# Designing a minibinder against a phage DNA adenine methyltransferase

The target is a DNA adenine methyltransferase from Caudoviricetes, the tailed phages, and the sequence shown may be one domain of it. The site combines one face of a helix with neighboring loops and strands, offering aromatic, aliphatic and charged side chains.

Target sequence: MKKNIEPEYKSTTNNKTSTVLHQRKRSEASLSDEYETPKELLNYLQVTYDFYYLLDVASTKENFKGIERLTDGLVEDWILNSNPLYTDVWCNPPHSKNEQFVRKAFEQWQKHNINIMMLLPCNTQSSKYWHECIEGVAEYHPIKGRIRFLVDGKPSKHLSRNAYCVVIWRKK

Starting binder, 75 residues: MSEEEREKEELRRLEREQRRAIKEIAEELGMMPSEVIKEGVVPRKKALPEDNVEEAKEFLKGLEKLKKEVEEAAQ

All structures and binding effects here are computed, not measured. At the start, the binder's I22, P33, S34 and I37 gather around target Y52. On the binder's first helix, E15 forms a salt bridge with target K171, and R19 forms one with target D88. Every mutation is in the binder, and each mutant is built on and compared with the best design so far, the incumbent.

1. With K46→I, P49→Q and F59→L, predicted affinity rises. Q49 grazes target K171, while I46 and L59 make no lasting contact. The pose shifts: binder P33 gains packing on target V47, and binder R19 loses its backbone hydrogen bond to target Y52. No single mutation can be credited, and all three are carried forward.

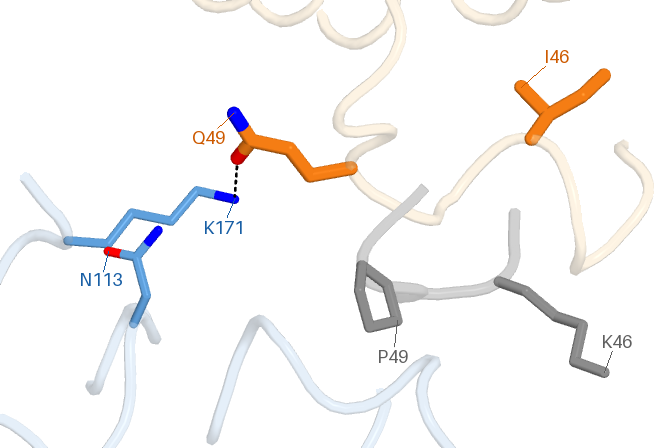
P49→Q and K46→I near target N113 and K171, with the old binder laid onto the new pose, old side chains gray, new ones orange and target residues blue. Each close-up shows one of several predicted models, with close polar atoms joined by dashes; some don't hold up in repeat predictions, and the text doesn't count them.

2. A47→I leaves predicted affinity about level. Alanine's backbone hydrogen bond to target Y52 gives way to isoleucine packing on target Y52 and L54, apparently an even trade. The incumbent stays.

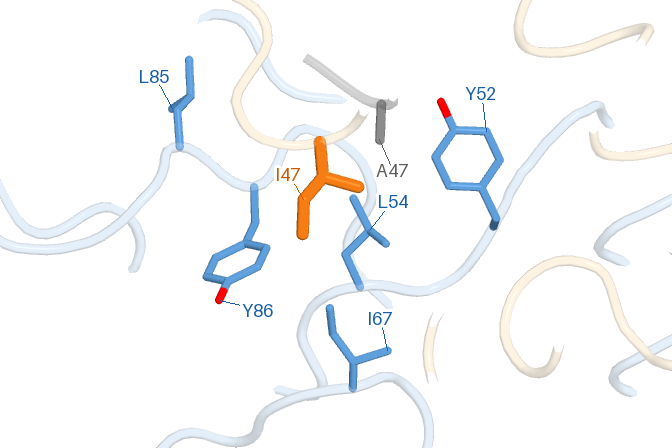
A47→I beside target Y52, L54 and I67.

3. R12→H, R19→M and A47→I have a strongly negative predicted effect, and no reliable pose emerges. A47→I was tolerated alone and R12 only brushed target K172, so suspicion falls on R19. It packed on target D50 and Y52, hydrogen-bonded to the D50 backbone and paired with target D88. Methionine could mimic only the packing.

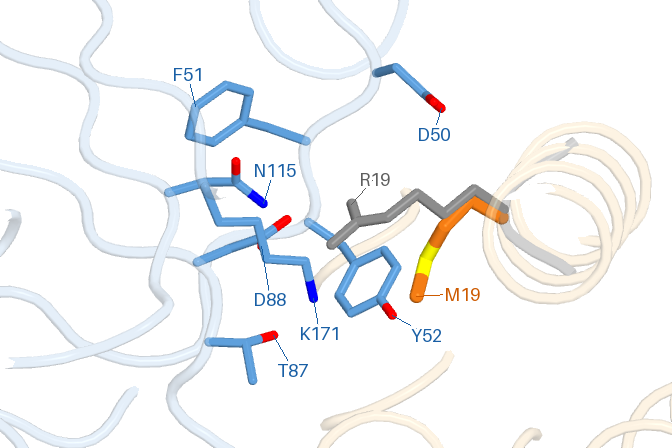
R19→M laid onto the incumbent's pose, near target D50, Y52 and D88.

4. The mutant with S34→K, K38→R, R44→K and Q49→E is expected to be a far weaker binder and cannot be placed with confidence. S34 hydrogen-bonded to target Q46 and sat against target Y53, a niche that lysine may overfill. K38 rested on target G66, and the other two barely reached the target, but any could contribute.

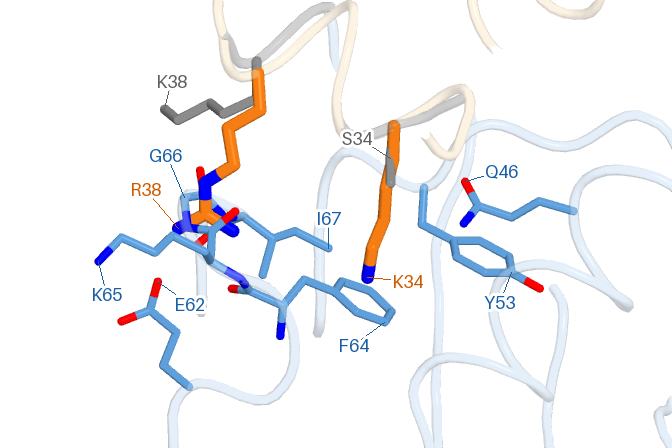
S34→K and K38→R laid onto the incumbent's pose, near target Q46, Y53 and G66.

5. Predicted affinity falls with P33→M, K38→H and A47→V. Proline nestled against target Q46, V47 and Y52, whereas methionine keeps only Y52, suggesting that the compact ring fits better. H38 still meets target G66, and the new valine swaps a backbone hydrogen bond to target Y52 for packing. Binder K23 gains a hydrogen bond to the backbone of target V47, evidently too little to compensate.

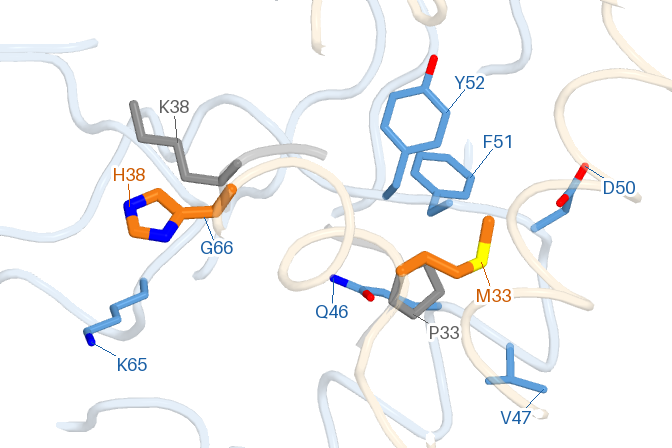
P33→M and K38→H with target Q46, V47, Y52 and G66.

6. For E15→Q, R19→L, P33→L and E35→Q, predicted affinity falls sharply, leaving no trustworthy pose. The mutations remove the charges that paired E15, R19 and E35 with target K171, D88 and K39, respectively, and also replace the closely packed proline. Lost charge pairing is a plausible cause, though not an isolated one.

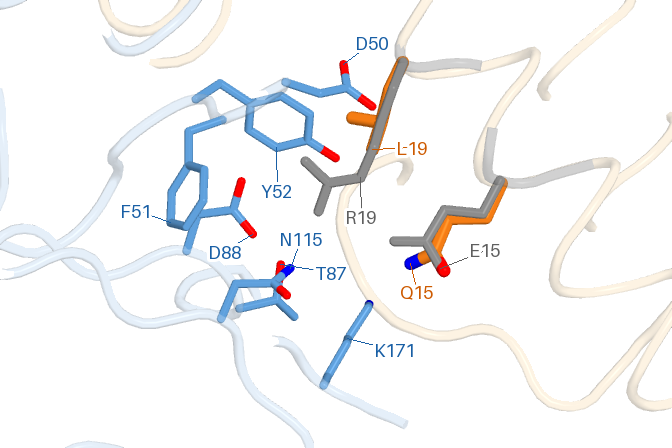
R19→L and E15→Q laid onto the incumbent's pose, near target D50, D88 and K171.

7. M32→L, K38→R and L48→V give a much weaker predicted binder. Flexible methionine spanned target K39, L42 and N43, but branched leucine reaches only N43. The shorter V48 lets go of target L85. R38 adds a hydrogen bond to the backbone of target K65, yet the pose shifts and binder R19 and K23 lose contacts with target D50 and V47, respectively. Similar chemistry may not make up for shorter reach.

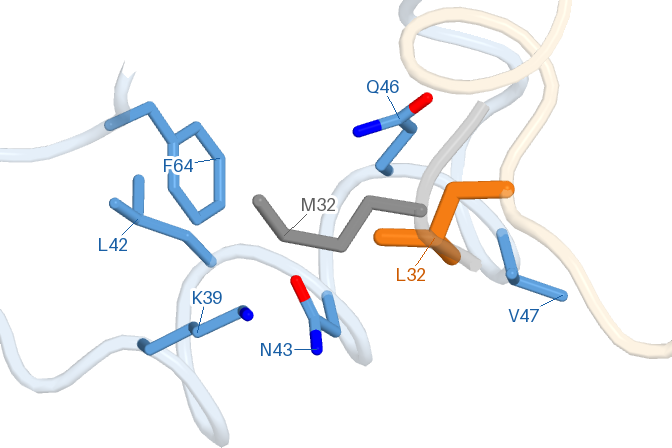
M32→L beside target K39, L42 and N43.

8. The predicted effect of D51→K is positive. Neither residue steadily touches the target, so contacts do not explain the gain. Reversing the charge might alter the binder's loop or its longer-range electrostatics. This mutant becomes the incumbent.

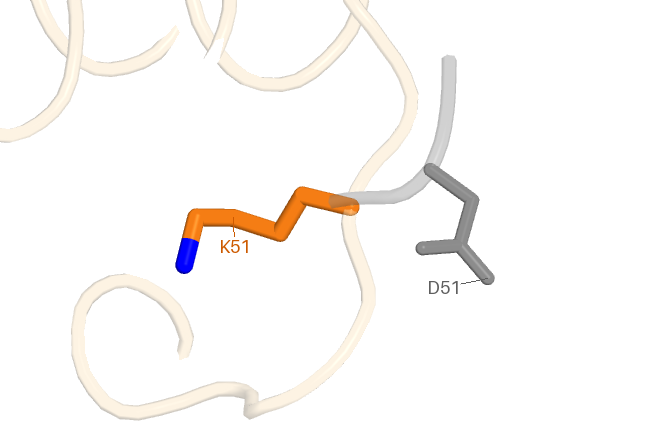
D51→K, with no target residue close enough to draw.

9. With K65→E, predicted affinity falls. This position in the binder's third helix has no lasting target contact before or after, leaving the loss unexplained. The incumbent keeps its lysine.

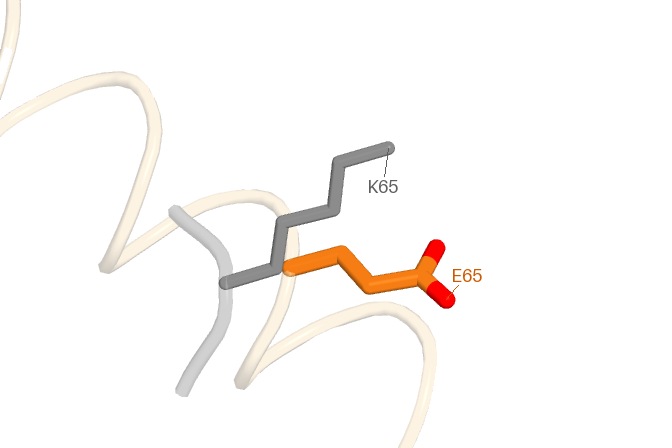
K65→E, with no target residue within drawing range.

10. E15→L, K23→I, E35→A and L48→E are expected to weaken binding greatly, and the pose becomes uncertain. E15, K23 and E35 formed salt bridges with target K171, D50 and K39, respectively, which nonpolar side chains cannot do. Meanwhile, a charge replaces the leucine that packed on target L85. Any of these mismatches could matter.

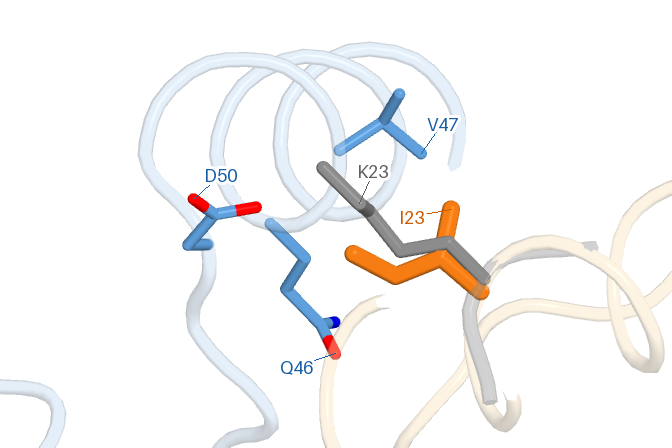
K23→I laid onto the incumbent's pose, near target Q46, V47 and D50.

11. K8→E, L59→Y and A74→L bring a large fall in predicted affinity. None of these positions holds a target contact in either design. Elsewhere, binder K23 loses its salt bridge with target D50, while binder R19 regains a backbone hydrogen bond to target Y52. The effect is presumably indirect, perhaps through the packing of the binder's helices.

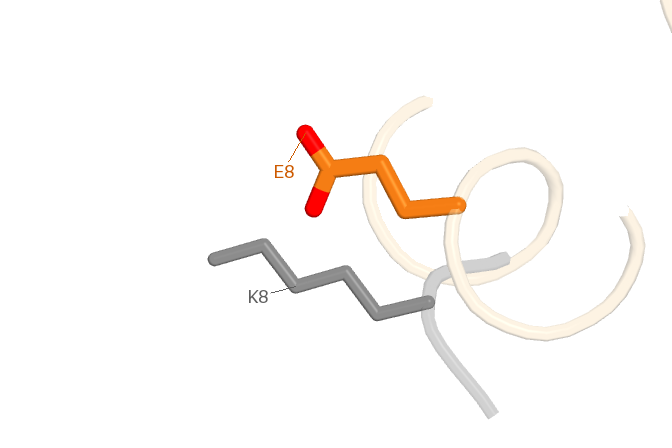
K8→E, with no target residue close enough to draw.

12. The predicted effect of V42→I is strongly negative. Neither side chain engages the target, so the interface offers no explanation. One guess is that the extra carbon disturbs the binder loop that follows the second helix.

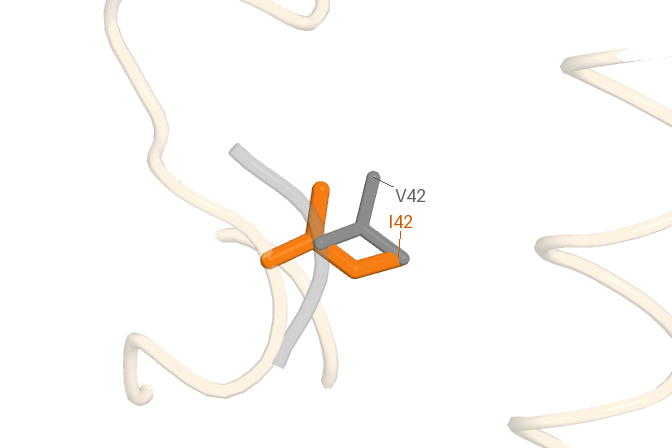
V42→I, with no target residue within drawing range.

13. E15→P is expected to make a far weaker binder, with no dependable pose. Proline cannot form the salt bridge with target K171, and it also lacks the backbone NH that a helix needs. Even this single mutation therefore cannot separate lost charge from distorted structure.

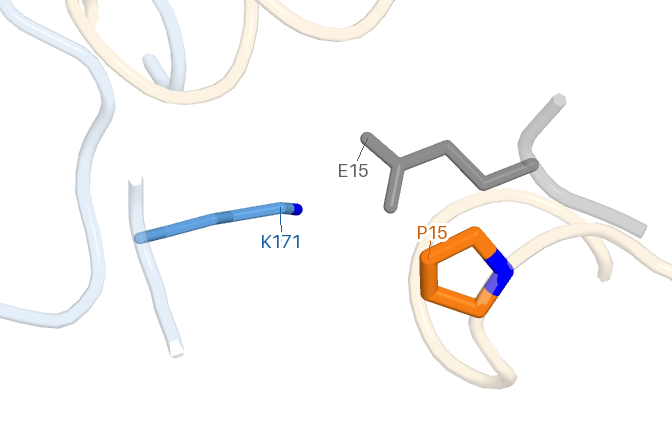
E15→P laid onto the incumbent's pose, beside target K171.

14. With R12→G, K23→V, M32→H and S34→Y, predicted affinity drops steeply and the binder finds no convincing placement. Valine cannot keep K23's salt bridge with target D50, and histidine is a polar substitute for methionine against target L42 and F64. Tyrosine may crowd serine's niche by target Q46, and glycine may loosen the binder's first helix.

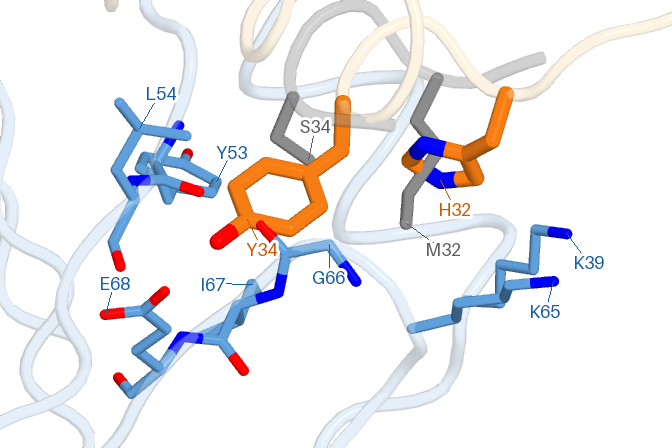
S34→Y and M32→H laid onto the incumbent's pose, near target K39, Y53 and L54.

15. The mutant with E27→K, I46→Y, E50→F and K65→E is expected to be a stronger binder. None of the new residues steadily touches the target, and the gains appear elsewhere. Binder I37 and R44 now pack on target I67, and binder K38 leaves target G66 to hydrogen-bond to the backbone of target F64. Binder R19 also no longer sits close to the like-charged target K171. K65→E was unfavorable alone, so either the others outweigh it or its effect depends on context. All four are carried forward.

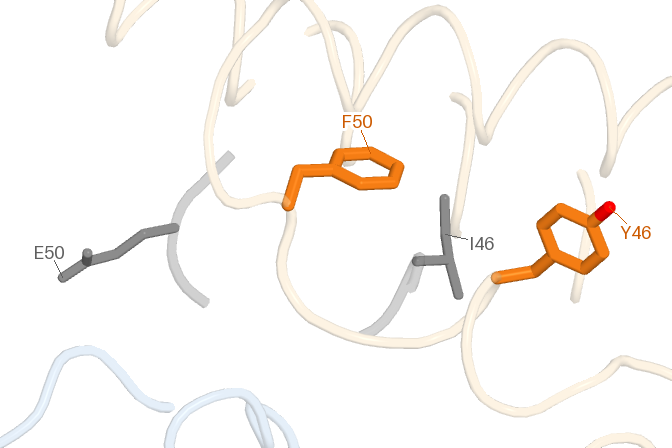
I46→Y and E50→F, with no target residue close enough to draw.

16. E15→D, Q18→R and P33→L have a large negative predicted effect. The shorter aspartate lies against target Y86 instead of pairing with target K171, and R18 loses glutamine's hydrogen bond to target Y52. L33 retains proline's packing partners, but the pose shifts, costing binder R19, I22 and K23 their packing on target D50, Y52 and V47, respectively. Keeping a charge may not suffice if its reach changes.

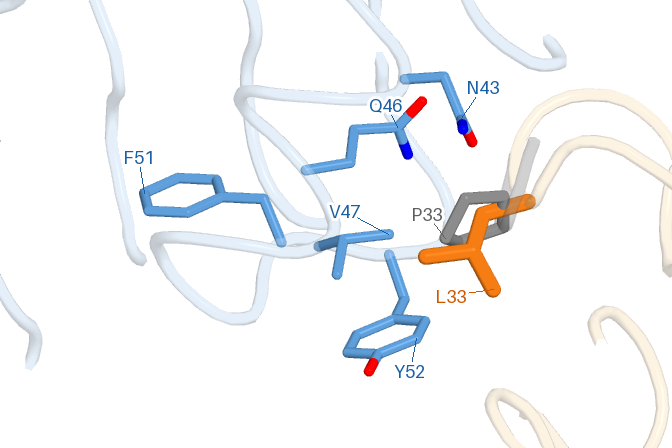
P33→L among target N43, Q46, V47 and Y52.

17. Predicted affinity falls heavily with R12→M, S34→R and K51→I. The binder adopts a different pose. R34 abandons serine's hydrogen bonds with target Q46 and pairs with target D88, close to the positive target K171. I51 lands on target K39 and E40, and M12 makes no lasting contact. Once again, a large residue at position 34 accompanies loss of the original arrangement.

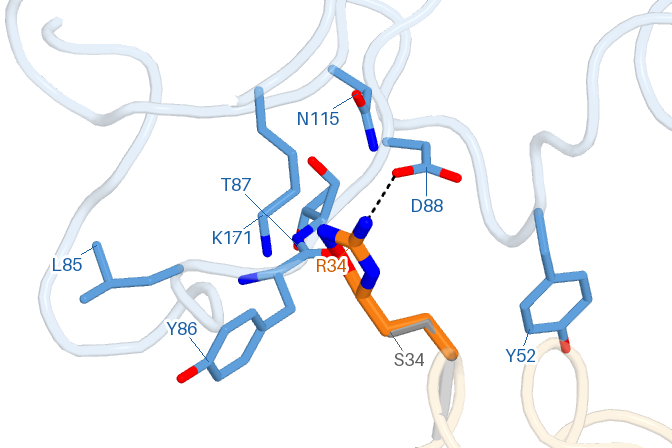
S34→R near target Y52, D88 and K171, with the old binder laid onto the new pose.

18. R19→N, M32→L and Q49→Y yield a far weaker predicted binder, docked in another orientation. N19 loses arginine's hold on target D50, Y52 and D88. Q49 had hydrogen-bonded to target K171 and, backbone to backbone, to target L85. Y49 instead occupies M32's former patch on target K39, L42 and N43, while L32 moves to target L85 and T87. These fresh contacts apparently cannot replace the old network.

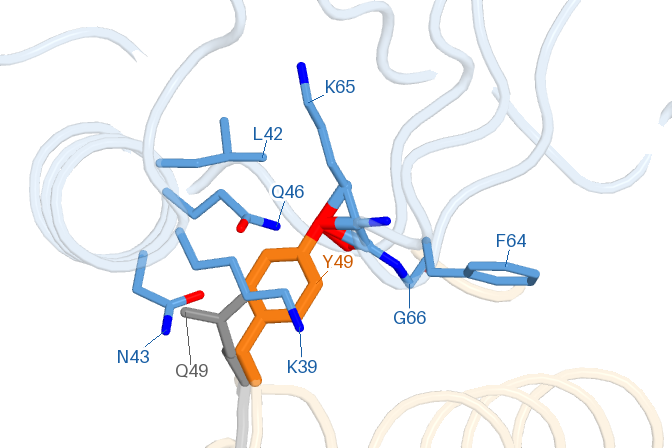
Q49→Y near target K39, L42, N43 and F64, with the old binder laid onto the new pose.

The best design overall is mutant 15, with a confidently modelled interface and much higher predicted affinity than the start. It carries E27→K, K46→Y, P49→Q, E50→F, D51→K, F59→L and K65→E.

Final binder: MSEEEREKEELRRLEREQRRAIKEIAKELGMMPSEVIKEGVVPRKYALQFKNVEEAKELLKGLEELKKEVEEAAQ

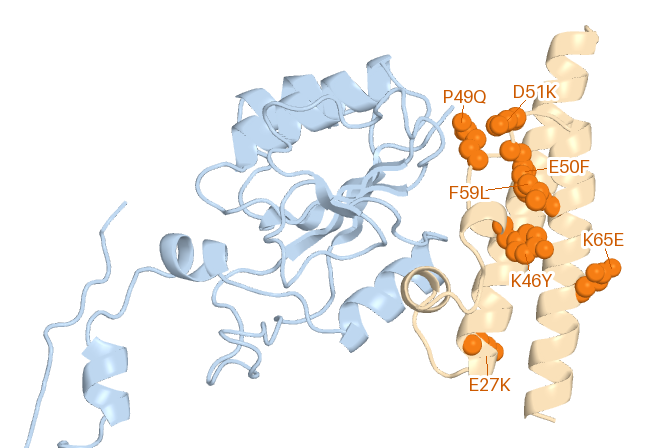
The final complex, with the target pale blue, the binder pale orange and side chains that differ from the start as orange spheres.

The predictions favor a binder that surrounds target Y52 with nonpolar side chains at I22, P33, I37 and position 47, where alanine and isoleucine both serve. They favor a small hydrogen-bonding residue at binder position 34, facing target Q46, and a long, flexible M32 across the target helix. Around this core, they favor complementary charges: binder E15 with target K171, R19 with target D88, K23 with target D50, and E35 with target K39. Binder K38 and R44 extend the interface to target F64 and I67, while binder L48 and Q49 hold the target loop around L85 through packing and hydrogen bonds.

The predictions argue against removing those charges, enlarging S34, shortening M32 or L48, and putting proline in the first helix, although most of this evidence comes from combined mutations. Positions away from the target also need care. The gains came from mutating residues with little or no initial contact, yet a change as small as V42→I carried a large predicted cost.